The binder covered a surface of a bacterial ArsR family transcriptional regulator made up of helices, neighbouring strands and the loop between those strands. Small and nonpolar side chains lay there among several charged ones.

Target sequence: MTRTQTVTGDSGAGTPVPDPQEDDKLARLAKALGHPARIRIIRTLLRRRTCIGCDIVEEIGLAASTTSEHLRILKEAGLIIGEIARPRVCYSLDPTAAKPLMDFLRGIEAGNPPRLPE

Starting binder, a 92-residue minibinder: NRKERKREKIKQQLSDLEEMLDKYELDFMTLALFLEFAQNFLYDAEELGDKKLIKYIKKFKKKVKKKLKEYLKEHGNEEEEEIFEEYLEYYQ

Predicted complex (target, then binder):
Amino acid sequence: MTRTQTVTGDSGAGTPVPDPQEDDKLARLAKALGHPARIRIIRTLLRRRTCIGCDIVEEIGLAASTTSEHLRILKEAGLIIGEIARPRVCYSLDPTAAKPLMDFLRGIEAGNPPRLPE
Amino acid sequence: NRKERKREKIKQQLSDLEEMLDKYELDFMTLALFLEFAQNFLYDAEELGDKKLIKYIKKFKKKVKKKLKEYLKEHGNEEEEEIFEEYLEYYQ
């Protein structure tokens, strides 16, 4: 049936319009992961499959102050959640937080070349 | 010796945590984590029999509790306040 394309001024690239806010979100997620200690924290949380409290300091092998700063950075990026497991506090992964970055990386892996202007 | 190295490690970690406490505005989760660290340091100090260090750690715990109370007054919700009262019972 007849489908009329709205006049938008697009060149016909067919790709989503760039979203600066999405680019910023991707960058913040990538930046939060961009430290070996924070990767180790993520791996520890994945392996333990439970909410982890102050014991994480021993597993990471860093000072308490340094570990606390890394946890703060990961939490502020939304990659981990602070939870209260009475009477203690603990951290766990947010399984949905990395989805935008994962989708971005999957697009790269799929090998789709970018549309180049002629 | 081993005991002296352990005392120095505890003192250094407390100094670092206290600097964070004084320099930054810390959220509930971080302040609660500091209480758990302090309790572990207290256990170690008690094993060492270091009365001066024990007294210092207890003073640090009171400082963290004060900061946590201030945070809850300004930022806390009803659930966090209820949990804080339970924390006070466990971290005496």

All structures and effects described here came from computation, with no experimental measurement. Each design was built from the working design, the best so far, and compared with it.

## Design 1: E36V and Y90W

With E36V and Y90W, the binder's predicted hold on the target loosened. E36, in binder helix 2, had touched target C54 and R88 and hydrogen-bonded to the backbone of target V89. Valine, unable to make that bond, only contacted C54 and V89. W90, in helix 4, met target P87 as tyrosine had, so the lost bond was a plausible cause.

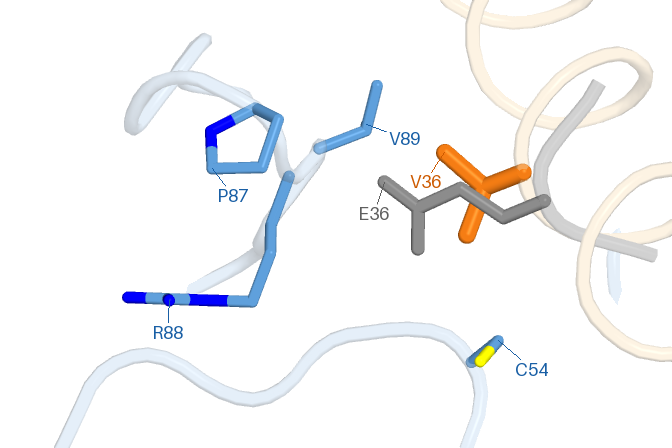
E36V beside target C54, P87, R88 and V89, with the old side chain gray, the new one orange and target residues blue. Each close-up shows one of several predicted models, with close polar atoms joined by dashes; some don't hold up in repeat predictions, and the text doesn't count them.

## Design 2: E36R and F37Y

The predicted change in binding for E36R and F37Y was a decrease. R36 gave up the backbone bond and brought a positive charge near target R88, which probably repelled it. Y37 kept phenylalanine's contacts with target C54, V57 and A64 and added a hydrogen bond to target S68.

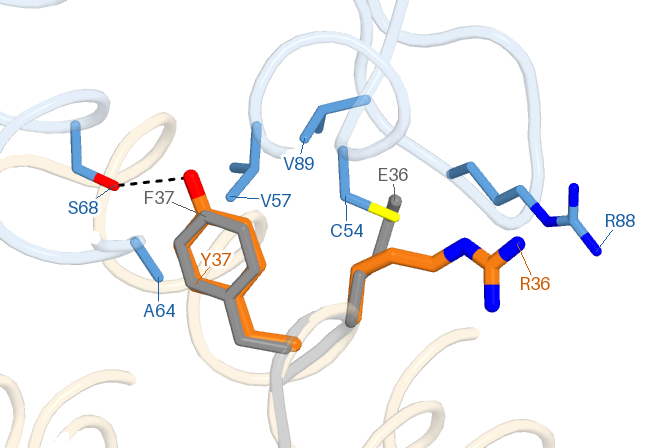
F37Y and E36R with target C54, V57, A64, S68, R88 and V89.

## Design 3: D27Y and L33V

The modelled complex bearing D27Y and L33V was likely far looser than with the working design. It could not be reliably positioned, leaving the new contacts unknown. Tyrosine could not replace the salt bridge from binder loop residue D27 to target K75, and valine shortened a side chain that had reached target C54.

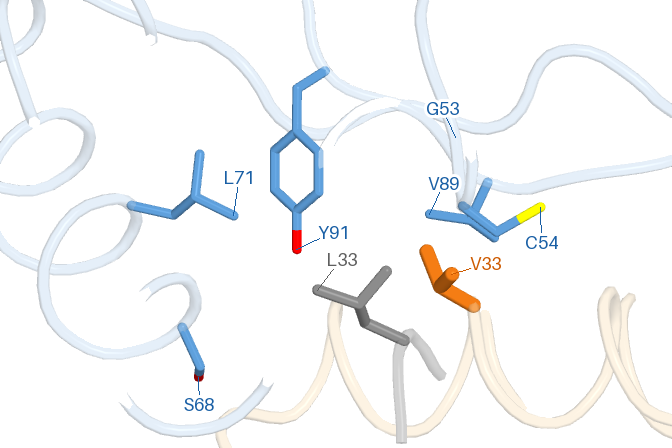
L33V among target G53, C54, S68, L71, V89 and Y91.

## Design 4: L17E and E36L

What L17E and E36L produced was much weaker predicted binding, with no dependable arrangement of the chains. L17, in binder helix 1, had rested against target A64 and S65, where a charge may have been unwelcome. Leucine at 36 could not hydrogen-bond to the target strand.

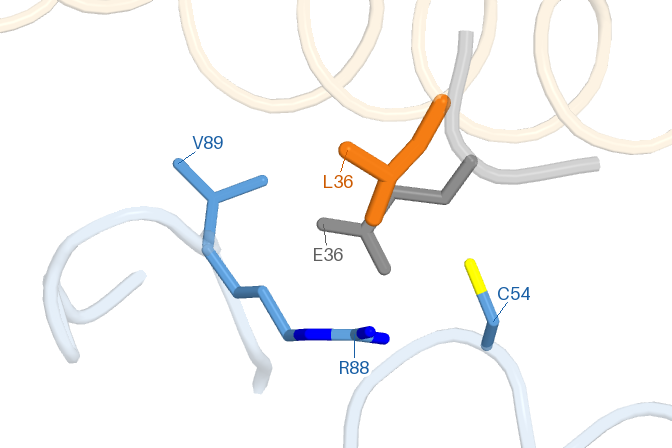
E36L near target C54, R88 and V89.

## Design 5: Q13V and A32R

With Q13V and A32R, the computed hold loosened greatly, and the binder's placement became uncertain. Valine lacked the amide with which Q13 had bonded to the backbone of target A64. Arginine may have crowded the spot where the small A32 had met target V89.

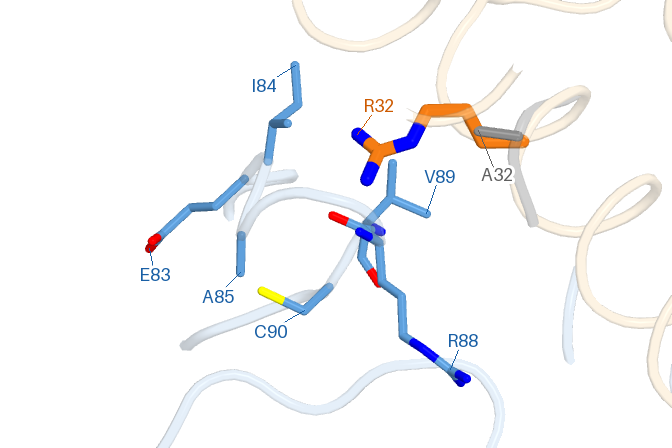
A32R, laid onto the earlier design's pose, with target E83, I84, A85, R88, V89 and C90.

## Design 6: L17S and E86D

For L17S and E86D, predicted binding showed a large decrease. S17 only grazed target S65, and binder F37 lost touch with target C54 and V57. D86 retained the salt bridge to target R86, though not glutamate's packing there. Position 17 seemed to need nonpolar bulk, perhaps to seat the surrounding interface.

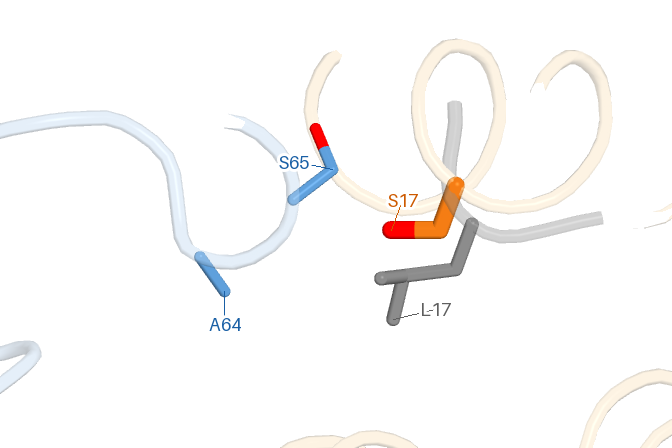
L17S next to target A64 and S65.

## Design 7: F37L and Y87R

The complex with F37L and Y87R was predicted to be about as tight as before, and neither substitution was retained. L37 still met target C54 and V57 but no longer A64. R87 traded tyrosine's contacts with target R88 and V89, including a backbone hydrogen bond, for a bond to the backbone of target P87. Both positions appeared to allow some variation.

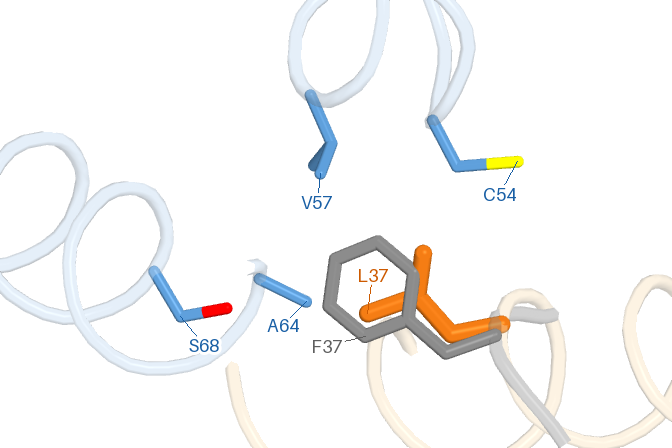
F37L with target C54, V57, A64 and S68.

## Design 8: L33I and N77D

L33I and N77D yielded weaker computed binding. I33 touched target G53 and V89 in addition to C54, while binder loop position 77 had no lasting target contact in either form. The contacts did not explain the decline, although isoleucine, like valine, is branched near the backbone and suits a helix less than leucine.

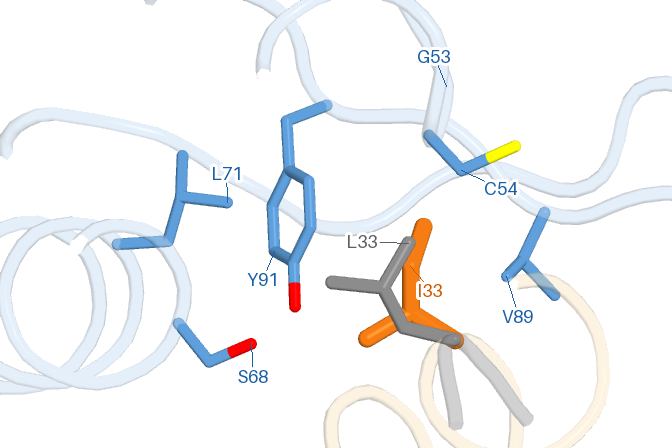
L33I among target G53, C54, S68, L71, V89 and Y91.

## Design 9: D16L and F37W

With D16L and F37W, the predicted grip slackened. L16 brushed target A63 and S65, where aspartate had brushed only S65. W37 kept phenylalanine's partners, reached target S68 and hydrogen-bonded to the backbone of target C54. These gains left the outcome unexplained, though the larger ring may have fitted awkwardly.

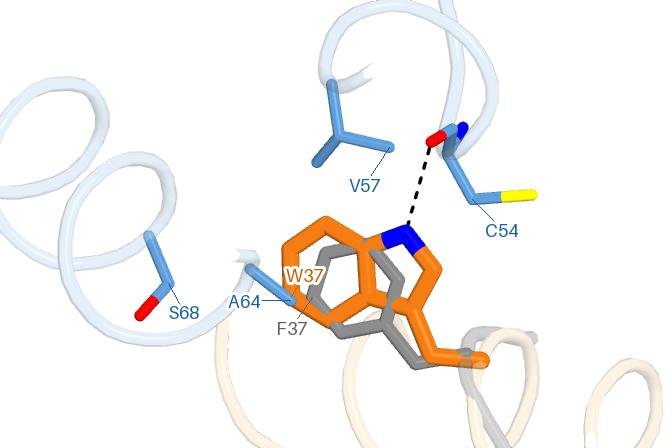
F37W with target C54, V57, A64 and S68.

## Design 10: F34Q and F37R

The computed effect of F34Q and F37R was a steep decrease in binding. Q34, like phenylalanine, scarcely reached target S68. R37 lost target A64 and set a charge against target C54 and V57, probably a poor match for that nonpolar patch. The backbone hydrogen bonds made by binder Q13 and E36 also disappeared.

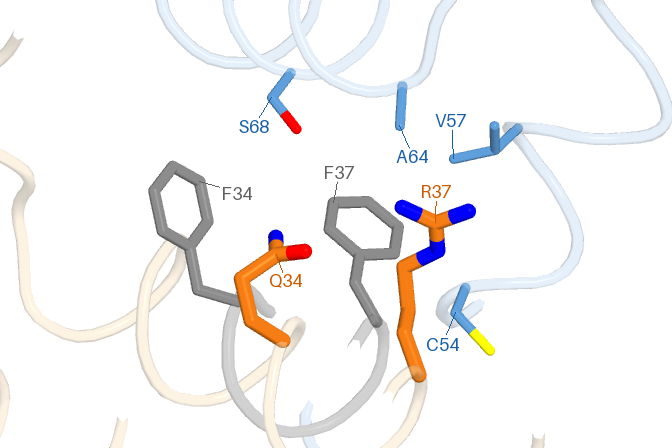
F37R and F34Q with target C54, V57, A64 and S68.

## Design 11: D27N and Y90A

The modelled complex carrying D27N and Y90A was likely much looser, and its geometry could not be trusted. Asparagine removed the charge that had paired with target K75, and alanine removed the ring that had covered target P87. Either loss could have been responsible.

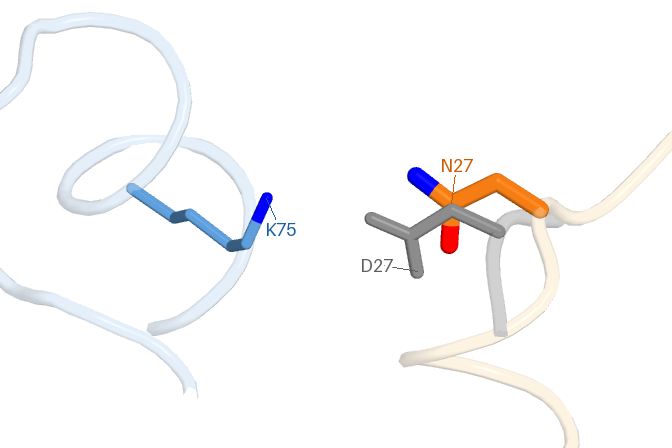
D27N near target K75.

## Design 12: L17M and E82Q

L17M and E82Q left predicted binding essentially unaltered and were not kept. M17 contacted target S65 but not A64, apparently an adequate nonpolar replacement. Q82 lost glutamate's faint contact with target R86. The salt bridge from binder D27 to target K75 also vanished, suggesting it was not indispensable.

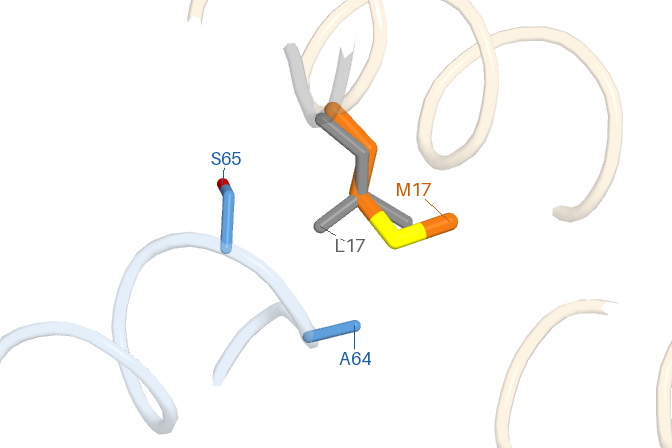
L17M next to target A64 and S65.

## Design 13: E81A and E86Y

With E81A and E86Y, the predicted hold tightened, and this became the working design. Y86 exchanged the salt bridge with target R86 for packing against both R86 and P87 of the target loop. An aromatic face suits arginine and proline, so it probably contributed more than position 81, which made no persistent contact before or after. Binder Y87 also gained a bond to the backbone of target P87.

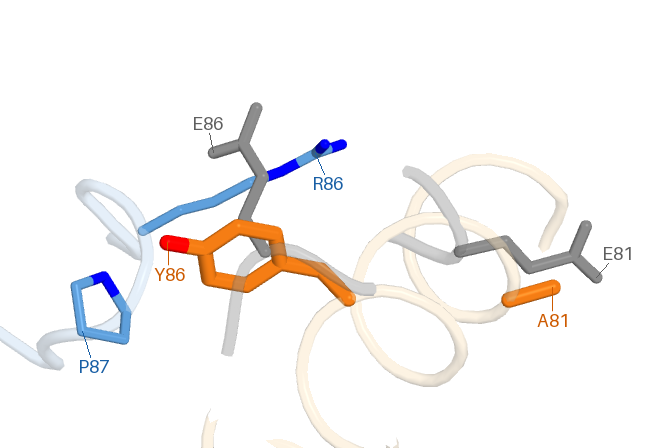
E86Y and E81A with target R86 and P87.

## Design 14: E25D and F34N

The predicted change for E25D and F34N was an increase in binding, and both were carried forward. N34 hydrogen-bonded to target S68, which phenylalanine had only skimmed. The shorter amide seemed to suit this hydroxyl, since glutamine had made no such bond in design 10. Position 25 still had no regular target partner, while contacts along binder helix 1 shifted.

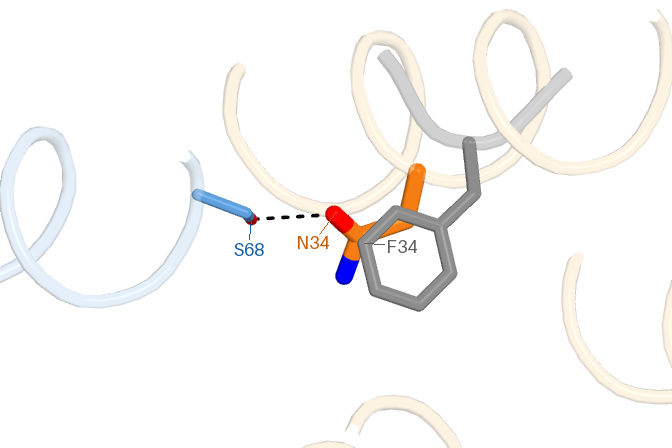
F34N beside target S68.

## Design 15: A32E and E79I

The complex bearing A32E and E79I was predicted to be far looser, with no credible placement of the binder. Isoleucine replaced E79, which had lain against target I84. As in design 5, a longer, charged residue at 32 may not have fitted beside the target strands.

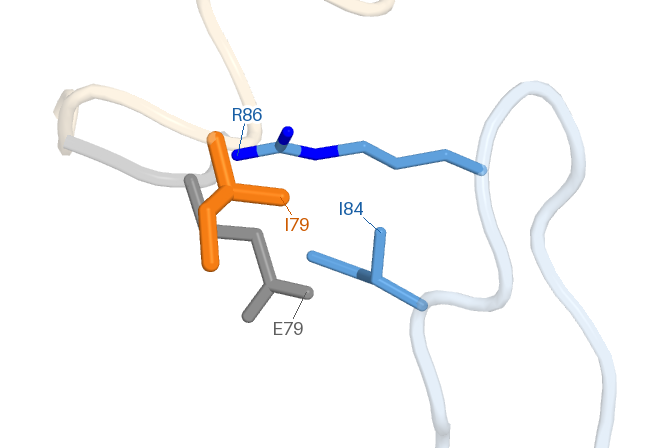
E79I near target I84 and R86.

## Design 16: D16G and M29Q

What D16G and M29Q gave was tighter predicted binding, and both were kept. M29 had lain against target K75, G82, E83, I84 and V89. Q29 stayed against K75, G82 and V89, met target Y91 and hydrogen-bonded to the backbones of target E83 and C90. Its amide probably satisfied strand groups that methionine could not. G16 remained marginal to target S65, though its share was not isolated.

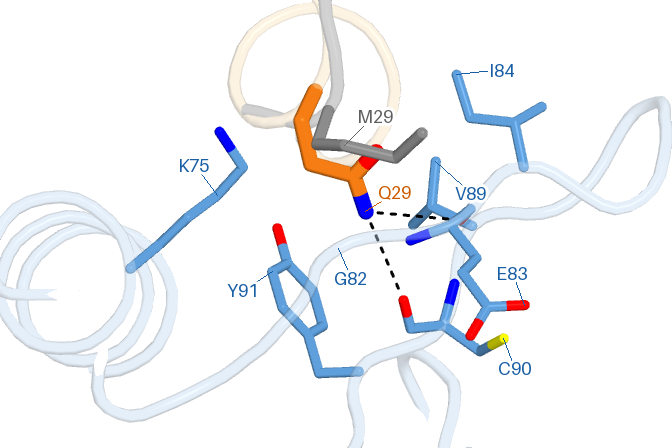
M29Q with target K75, G82, E83, I84, V89, C90 and Y91.

## The final design

Design 16 was the best overall, combining D16G, E25D, M29Q, F34N, E81A and E86Y. Its interface was modelled with confidence, and its predicted binding far exceeded that of the start.

Final sequence: NRKERKREKIKQQLSGLEEMLDKYDLDFQTLALNLEFAQNFLYDAEELGDKKLIKYIKKFKKKVKKKLKEYLKEHGNEEEAEIFEYYLEYYQ

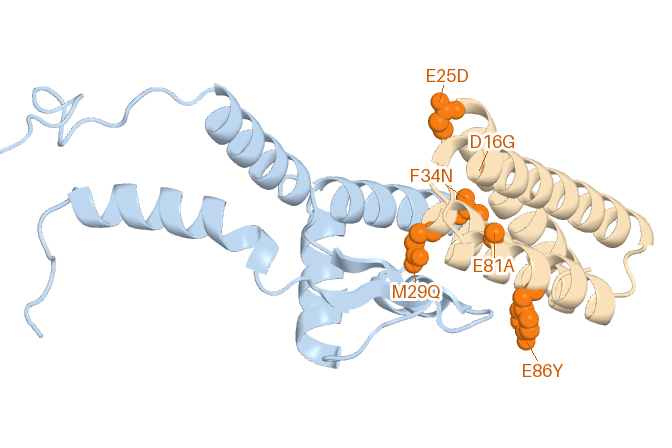
The final complex, with the target pale blue, the binder pale orange and side chains differing from the start as orange spheres.

## What the target favored

Because substitutions came in pairs, these preferences were inferences. In binder helix 2, the predictions favored glutamine at 29 and glutamate at 36 for bonding to the target's strand backbone, and asparagine at 34 for target S68. Around target C54 and V57, they favored leucine at 33 and phenylalanine, or possibly leucine, at 37.

On the flanks, they favored leucine or methionine at binder position 17 by target S65, and tyrosines at 86 and 90 against target P87. Binder Q13 and D27 were best left in place, facing target A64 and K75.

The predictions argued against arginine at binder positions 36 or 37, nonpolar residues at 36, long charged ones at 32, valine or isoleucine at 33, and polar ones at 17. Larger rings at 37 added hydrogen bonds without improving either design's predicted binding.